# Side-chain substitutions in a minibinder against formamidopyrimidine-DNA glycosylase

The target was formamidopyrimidine-DNA glycosylase from Pseudomonadota, a DNA repair enzyme, possibly represented here by a single domain. Its site combined arginine-rich loops and strands with hydrophobic side chains, and the binder was a helical protein of 68 residues. All structures and outcomes were computed rather than measured.

Target sequence: MADSWDPALTRAKLRKMPNTLVCDALLDQAIFAGVGNIIKNEVLYRTRIHPLSTHGALPLRKLRELVEQARVYAFQFLEWKKAFVLRKHWLVHNRSRCPRHDIPLTRAYLGKTDRRSFYCGLCQKRYTQDSQP

Starting binder: GIEEEDKLEEASFDLWFEEVMKFLSENPGASVEDLEVFSRRFIRENGMEKFEPYFMEDVRQIFDMYKA

Modelled complex:
């Protein structure tokens, strides 16, 4: 069973990978079991984290938020499926415009995983080596 | 990418996704391979071929989320 069920262990793993991009780490099943490309795009949007951020550059509060939202979002799909409203909860995956800023979303293949990303450059902050936790 | 093409892809995705959900509800025993065959046929019959690689990337995750 993957350690993604224990947020503290997940955060400890991520701290040992400071230069790994958040978009790549979210797709690593050994870190985030059950998180696929749709969930990755949705979690990064909801947490306001740019996909090209590194884990080492995230403030501790954002790292906690990322891990918690990945777990919460991965389990919420069962409830949305029961309500037959699953699609309505996708905010950015294969959408054309940012629901917060009403500007075109950026669409690109990103990271070493080379998976399609949809993000808003205005609301999703890029945390790099110049950012302090 | 031009904004008009992004809107076309979005609208095409929504049409395809609706048919995927209908297919899965009407065919509870379908495999993910059955969904792939259905999806390629729908995409090609509706002139959406330019988006086929993008939509087919999502098929397995959609299938798994539906079956979970």
């Amino acid at each position: 069973m993957a350690d993604s069920w224990d947020p503290a262990l997940t955060r400890a793993k991520l701290r040992k990978m400071p230069n790994t991009l958040v978009c790549d780490a979210l797709l690593d099943q050994a870190i985030f079991a059950g998180v696929g490309n749709i969930i990755k795009n949705e979690v990064l949007y909801r947490t306001r984290i740019h996909p090209l951020s590194t884990h080492g550059a995230l403030p501790l509060r954002k790292l906690r938020e990322l891990v918690e939202q990945a777990r919460v979002y991965a389990f919420q799909f069962l409830e949305w499926k029961k309500a037959f409203v699953l699609r309505k909860h996708w905010l950015v995956h294969n959408r054309s415009r940012c629901p917060r800023h009403d500007i075109p979303l950026t669409r690109a293949y990103l990271g070493k995983t080379d998976r399609r990303s949809f993000y808003c450059g205005l609301c999703q902050k890029r945390y790099t080596q110049d950012s302090q936790p | 990418g031009i904004e008009e093409e992004d809107k076309l892809e979005e609208a095409s995705f929504d049409l395809w996704f609706e048919e995927v959900m209908k297919f899965l509800s009407e065919n509870p025993g379908a495999s993910v391979e059955d969904l792939e065959v259905f999806s390629r046929r729908f995409i090609r019959e509706n002139g959406m071929e330019k988006f086929e690689p993008y939509f087919m990337e999502d098929v397995r995750q959609i299938f798994d989320m539906y079956k979970a």

## M65→Y, K67→Y, A68→Y

At the binder's C-terminal end, M65 lay against target F77 and W90, K67 grazed target K81, and the backbone of A68 hydrogen-bonded to K81. The triple-tyrosine mutant was predicted to be affinity-neutral and was set aside. Y65 hydrogen-bonded to the target backbone at G34 and G36, and Y68 reached target M1, D3 and L78, without evident net benefit.

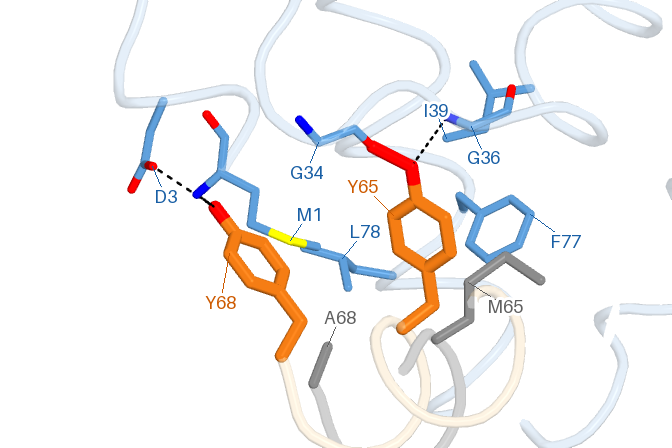
M65→Y and A68→Y near target G36, F77 and L78, with old side chains gray, new ones orange and target residues blue. Throughout, dashed lines are the polar contacts of just the one model drawn; a bond that most other predictions lack is treated as absent in the text.

## F13→Y, E45→D, Y66→W

F13, in helix 1, rested on target R87, W90 and N94. E45, in helix 2, had no stable contact, and the backbone of Y66, in helix 3, hydrogen-bonded to target K81. Introducing these substitutions raised predicted binding greatly, making this the best design so far. Y13 hydrogen-bonded to W90, W66 packed against K81, and D45 remained uninvolved. The aromatic changes probably mattered most, though neither was tested alone.

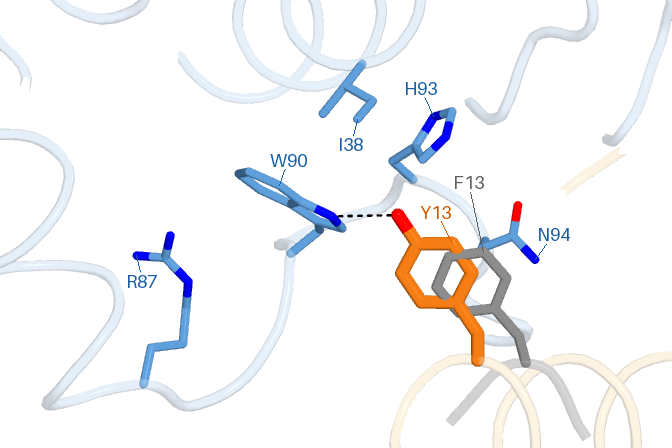
F13→Y beside target R87, W90 and N94.

## E3→Q, E10→Q, M65→S

In helix 1, E3 paired with target R97, while E10 paired with target R95 and hydrogen-bonded to S96. M65 contacted target I39 and W90. The mutant was predicted to stick far less well than the best design so far. The binder shifted and both salt bridges vanished, suggesting that neutral amides suited these arginines poorly, although the smaller S65 may have contributed.

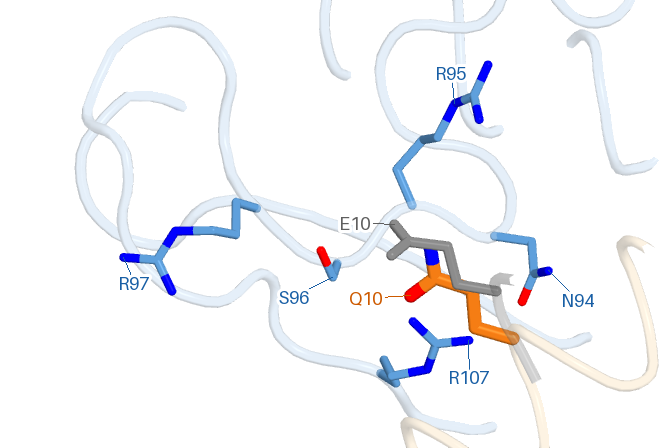
E10→Q near target R95, S96 and R97.

## Y13→A, F55→M, A68→S

Y13 sat against target W90 and N94, whereas F55 and A68 only brushed target N94 and A74, respectively. The combination was strongly affinity-reducing in the model. No reliable binding arrangement emerged, plausibly because alanine could not fill the ring's place.

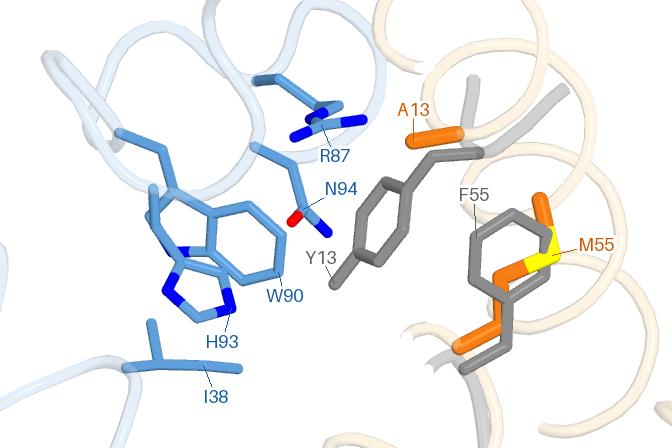
Y13→A and F55→M near target W90 and N94.

## E3→D, E9→D, Y54→A

E3 formed a salt bridge with target R97, and E9 with target R107 and R116. Y54, in helix 3, leaned on R116. These substitutions lowered predicted binding sharply. Both aspartates kept the salt bridges and A54 still touched R116, so the contacts explained little, though shorter side chains may have fitted less closely.

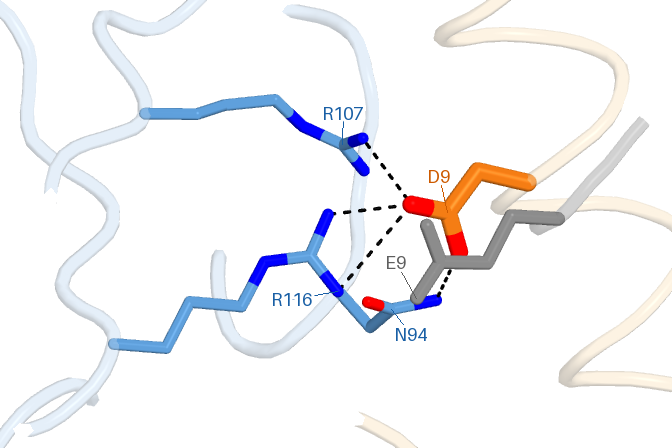
E9→D with target N94, R107 and R116.

## E10→Q, D14→N, M65→A

E10 and D14 both paired with target R95, and M65 lay on target I39 and W90. This mutant was expected to hold far more weakly than the best design so far. It could not be placed reliably, perhaps because R95 lost its acidic partners while hydrophobic bulk was also removed.

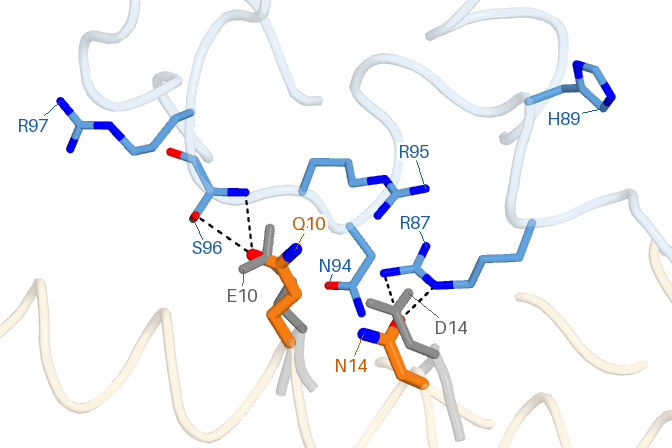
E10→Q and D14→N around target R95.

## Y13→D, E57→Y, A68→E

Y13 contacted target W90 and N94, E57 in helix 3 paired with target R115, and A68 skimmed target A74. The computed effect was a large loss of affinity. The complex was left uncertain; a small charged group was probably a poor replacement for the ring beside W90.

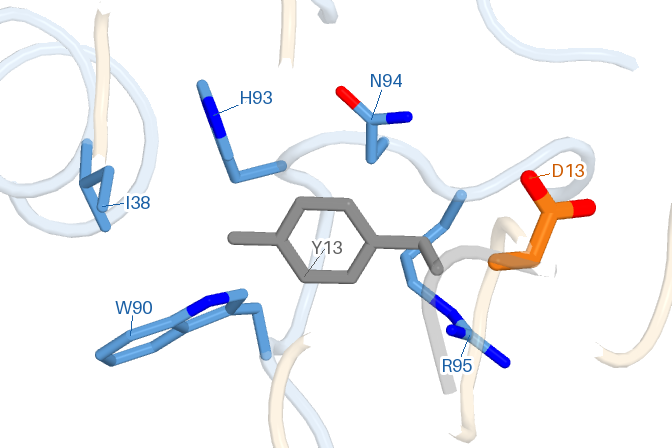
Y13→D near target W90 and N94, with the mutant overlaid on the earlier design's pose.

## E9→K, M65→Y, W66→D

E9 bridged target R107 and R116, M65 touched target I39 and W90, and W66 lay along target K81. Introducing the trio greatly weakened predicted binding. The binder moved, K9 sat near the like-charged R116, and D66 lost the K81 contact. Since Y65 had been tolerated earlier, the other substitutions were likelier causes.

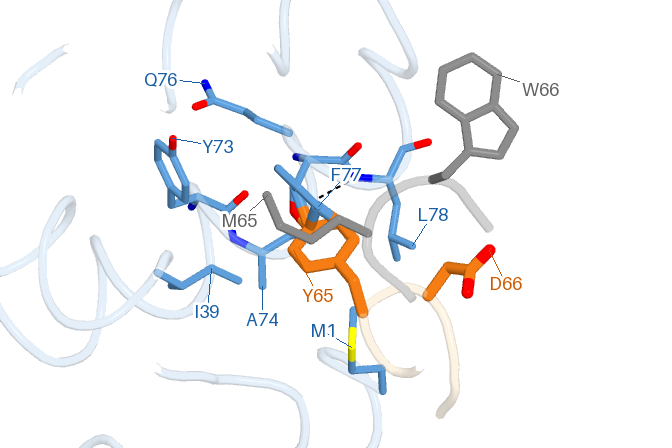
M65→Y and W66→D near target M1, I39, F77 and L78.

## E9→R, E10→D, Y54→R

E9 and Y54 both met target R116, while E10 engaged target R95 and S96. The mutant was predicted to adhere far worse than the best design so far. No dependable complex resulted, consistent with repulsion between the added arginines and the target's own.

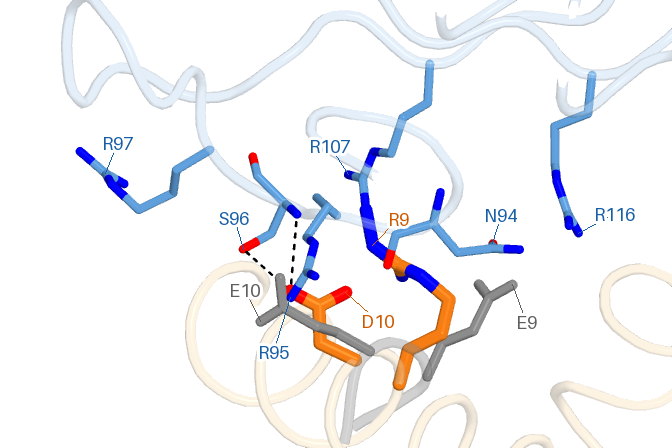
E9→R and E10→D facing target R95, R107 and R116.

## M21→Q, Y54→I, A68→R

M21, in helix 1, and A68 lightly touched target F84 and A74, respectively, and Y54 rested on target R116. The change was modelled as affinity-reducing. I54 still met R116, Q21 grazed target V85, and R68 grazed target K81. A lost aromatic face or added positive charge could have been responsible.

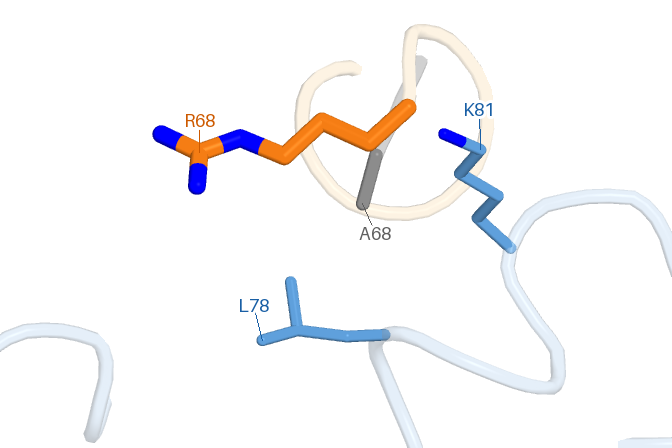
A68→R near target L78 and K81, with the old binder overlaid on the new pose.

## D6→N, K50→R, Q61→E

D6, in helix 1, paired with target R107. In helix 3, K50 had no lasting contact, and Q61 nestled against target G36, I38 and I39. These substitutions left predicted binding about unchanged and were not kept. N6 traded the salt bridge for hydrogen bonds to R107, while E61 accepted hydrogen bonds from the target backbone at N37 and I38, apparently an even exchange overall.

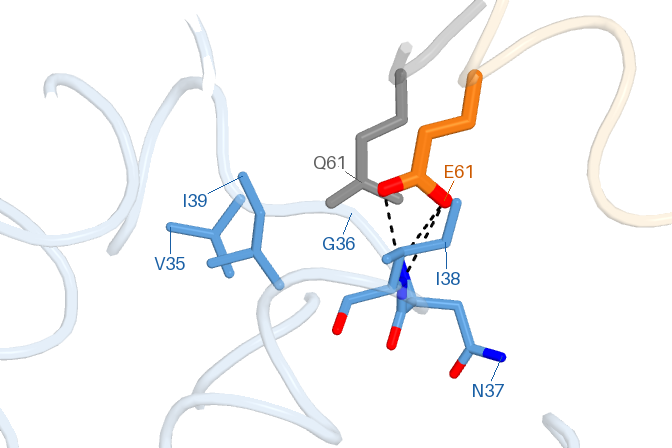
Q61→E against target G36, N37, I38 and I39.

## D6→N, K7→E, Q61→E

D6 and Q61 again started from target R107 and the G36–I39 segment, while K7, in helix 1, lay near the like-charged target R97. This mutant was predicted to stick better and became the best design so far. N6 and E61 behaved as in the preceding mutant, and E7 merely brushed target S96. The comparison pointed to relief of repulsion at position 7, although K50→R was also absent. Y13 lost its hydrogen bond to target W90, which thus seemed dispensable.

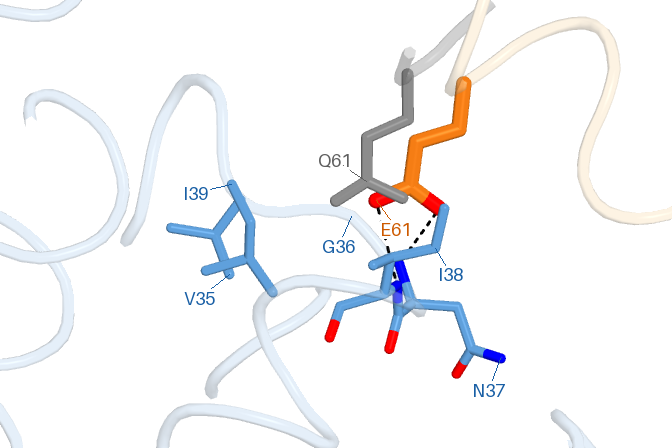
Q61→E beside target G36, N37 and I38.

## N6→D, E7→D, E61→L

N6 hydrogen-bonded to target R107, E7 brushed target S96, and E61 bonded to the target backbone at N37 and I38. The mutant was computed to be strongly affinity-reducing. Its placement was uncertain. Aspartate had served at position 6 before, so suspicion fell mainly on leucine, whose side chain cannot hydrogen-bond.

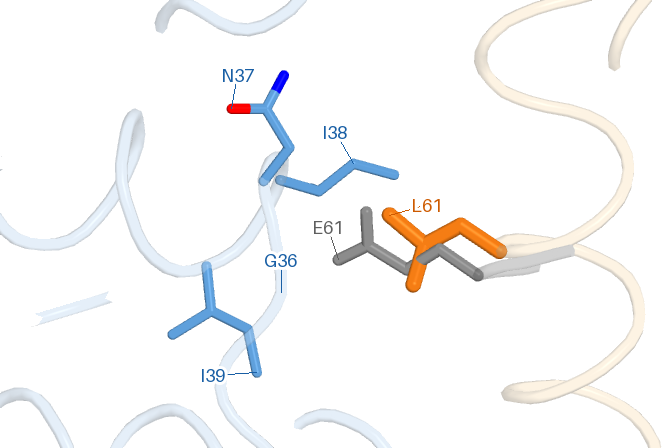
E61→L near target N37 and I38.

## E10→D, Y13→H, F55→Q

E10 engaged target R95 and S96, Y13 covered target R87, W90 and N94, and F55 grazed N94. Introducing these changes cut predicted binding steeply. No trustworthy arrangement was found; shorter reach at position 10 and a smaller, more polar ring at 13 were possible reasons.

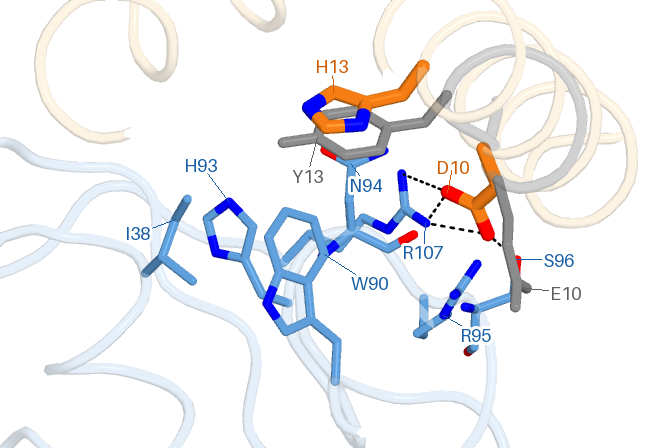
E10→D and Y13→H near target W90, R95 and S96.

## F17→N, F55→M, I62→R

F17, in helix 1, packed against target L86, R87 and W90. In helix 3, F55 and I62 just reached target N94 and I38, respectively. The mutant was expected to bind far less tightly than the best design so far. The complex was unresolved, perhaps because polar groups had replaced hydrophobic ones at positions 17 and 62.

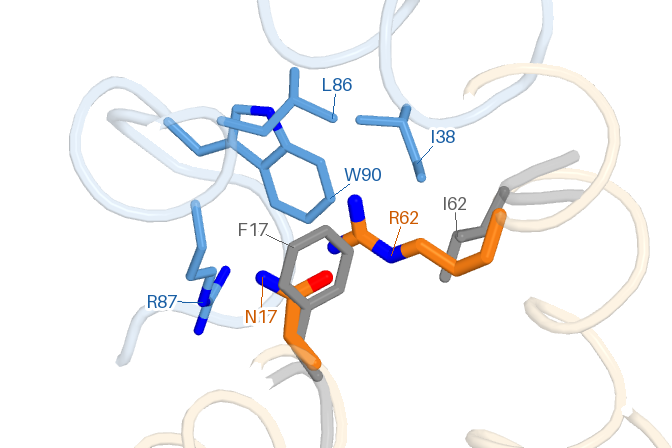
F17→N and I62→R near target I38, L86 and W90, with the mutant overlaid on the earlier design's pose.

## Y13→H, S25→F, Y54→V

Y13 lay on target R87, W90 and N94, S25 in helix 1 on target F84, and Y54 on target R116. The predicted result was a large drop in affinity. Again no reliable complex formed with histidine at 13, though crowding at 25 or the lost ring at 54 could also have mattered.

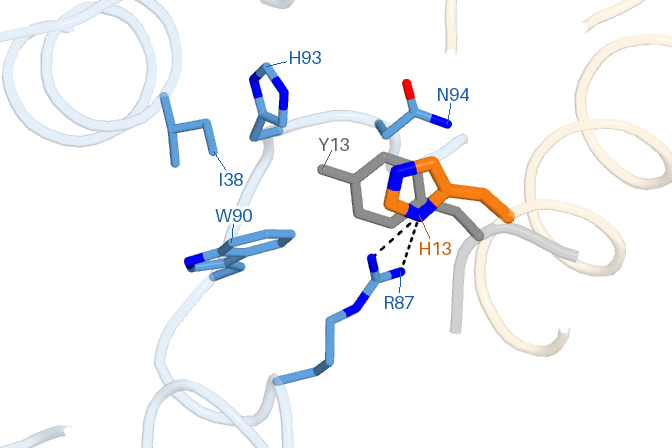
Y13→H beside target R87, W90 and N94.

## E3→D, E7→K, E61→M

E3 touched target P104, E7 skimmed target S96, and E61 hydrogen-bonded to the target backbone at N37 and I38. These substitutions lowered modelled binding greatly. D3 gained a salt bridge to target R97, but K7 brought positive charge back beside it, and M61 packed without hydrogen bonds. The latter changes probably outweighed the gain.

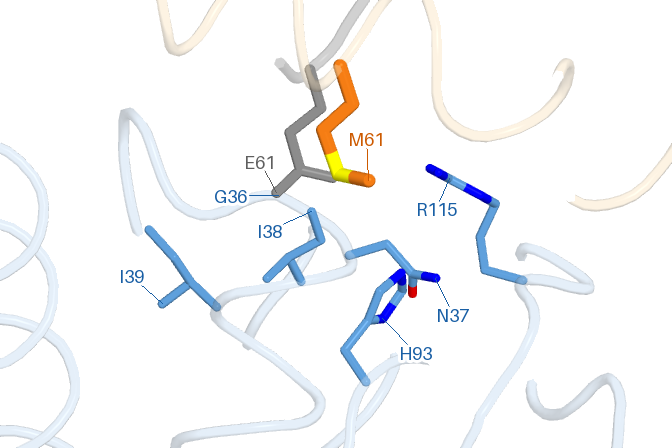
E61→M against target G36, N37 and I38.

## E9→R, Y13→F, F17→L

E9 paired with target R107 and R116, while Y13 and F17 shared target R87 and W90. The mutant was predicted to stick far worse than the best design so far. F13 preserved the packing, L17 lost contact with target L86, and R9 faced R107 without salt bridges. Charge reversal was the likeliest cause, though it was not isolated.

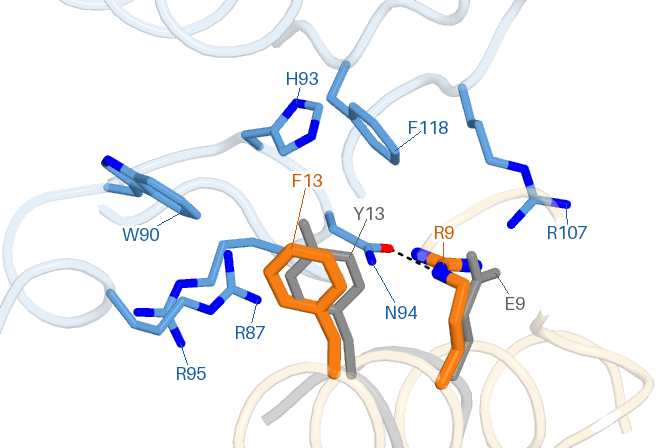
E9→R and Y13→F near target W90, N94 and R107.

## What the predictions favored

The best design overall carried D6→N, K7→E, F13→Y, E45→D, Q61→E and Y66→W, and was predicted to bind far better than the starting binder.

Final binder: GIEEENELEEASYDLWFEEVMKFLSENPGASVEDLEVFSRRFIRDNGMEKFEPYFMEDVREIFDMWKA

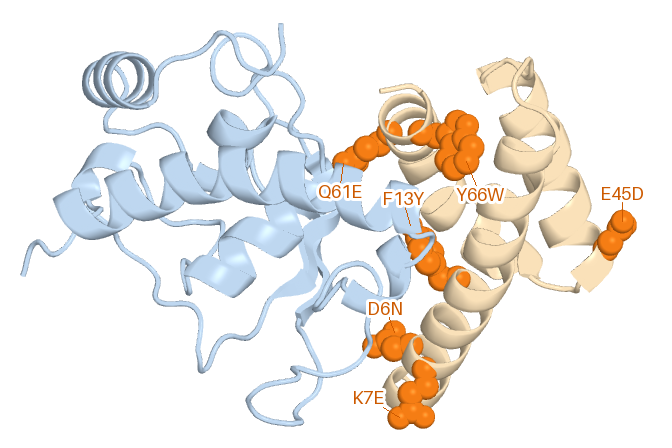
The final complex, with the target pale blue, the binder pale orange and side chains differing from the start as orange spheres.

Because substitutions came in groups, individual preferences remained inferences. Along helix 1, the predictions favored acids facing the target's arginines: binder E9 at R107 and R116, E10 at R95, and D14 at R87 and R95. They also favored aromatic rings at binder positions 13 and 17 against target W90.

In helix 3, they favored glutamate or glutamine at 61 for the target's N37–I39 backbone, a sizeable side chain at 65 near target F77, and aromatic residues at 54 and 66 against target R116 and K81. Binder D58, never varied, hydrogen-bonded to target H93.

The predictions argued against positive charge at binder positions 7, 9 and 54, shortened or neutralized glutamate at 10, small or charged residues at 13, and nonpolar side chains at 61.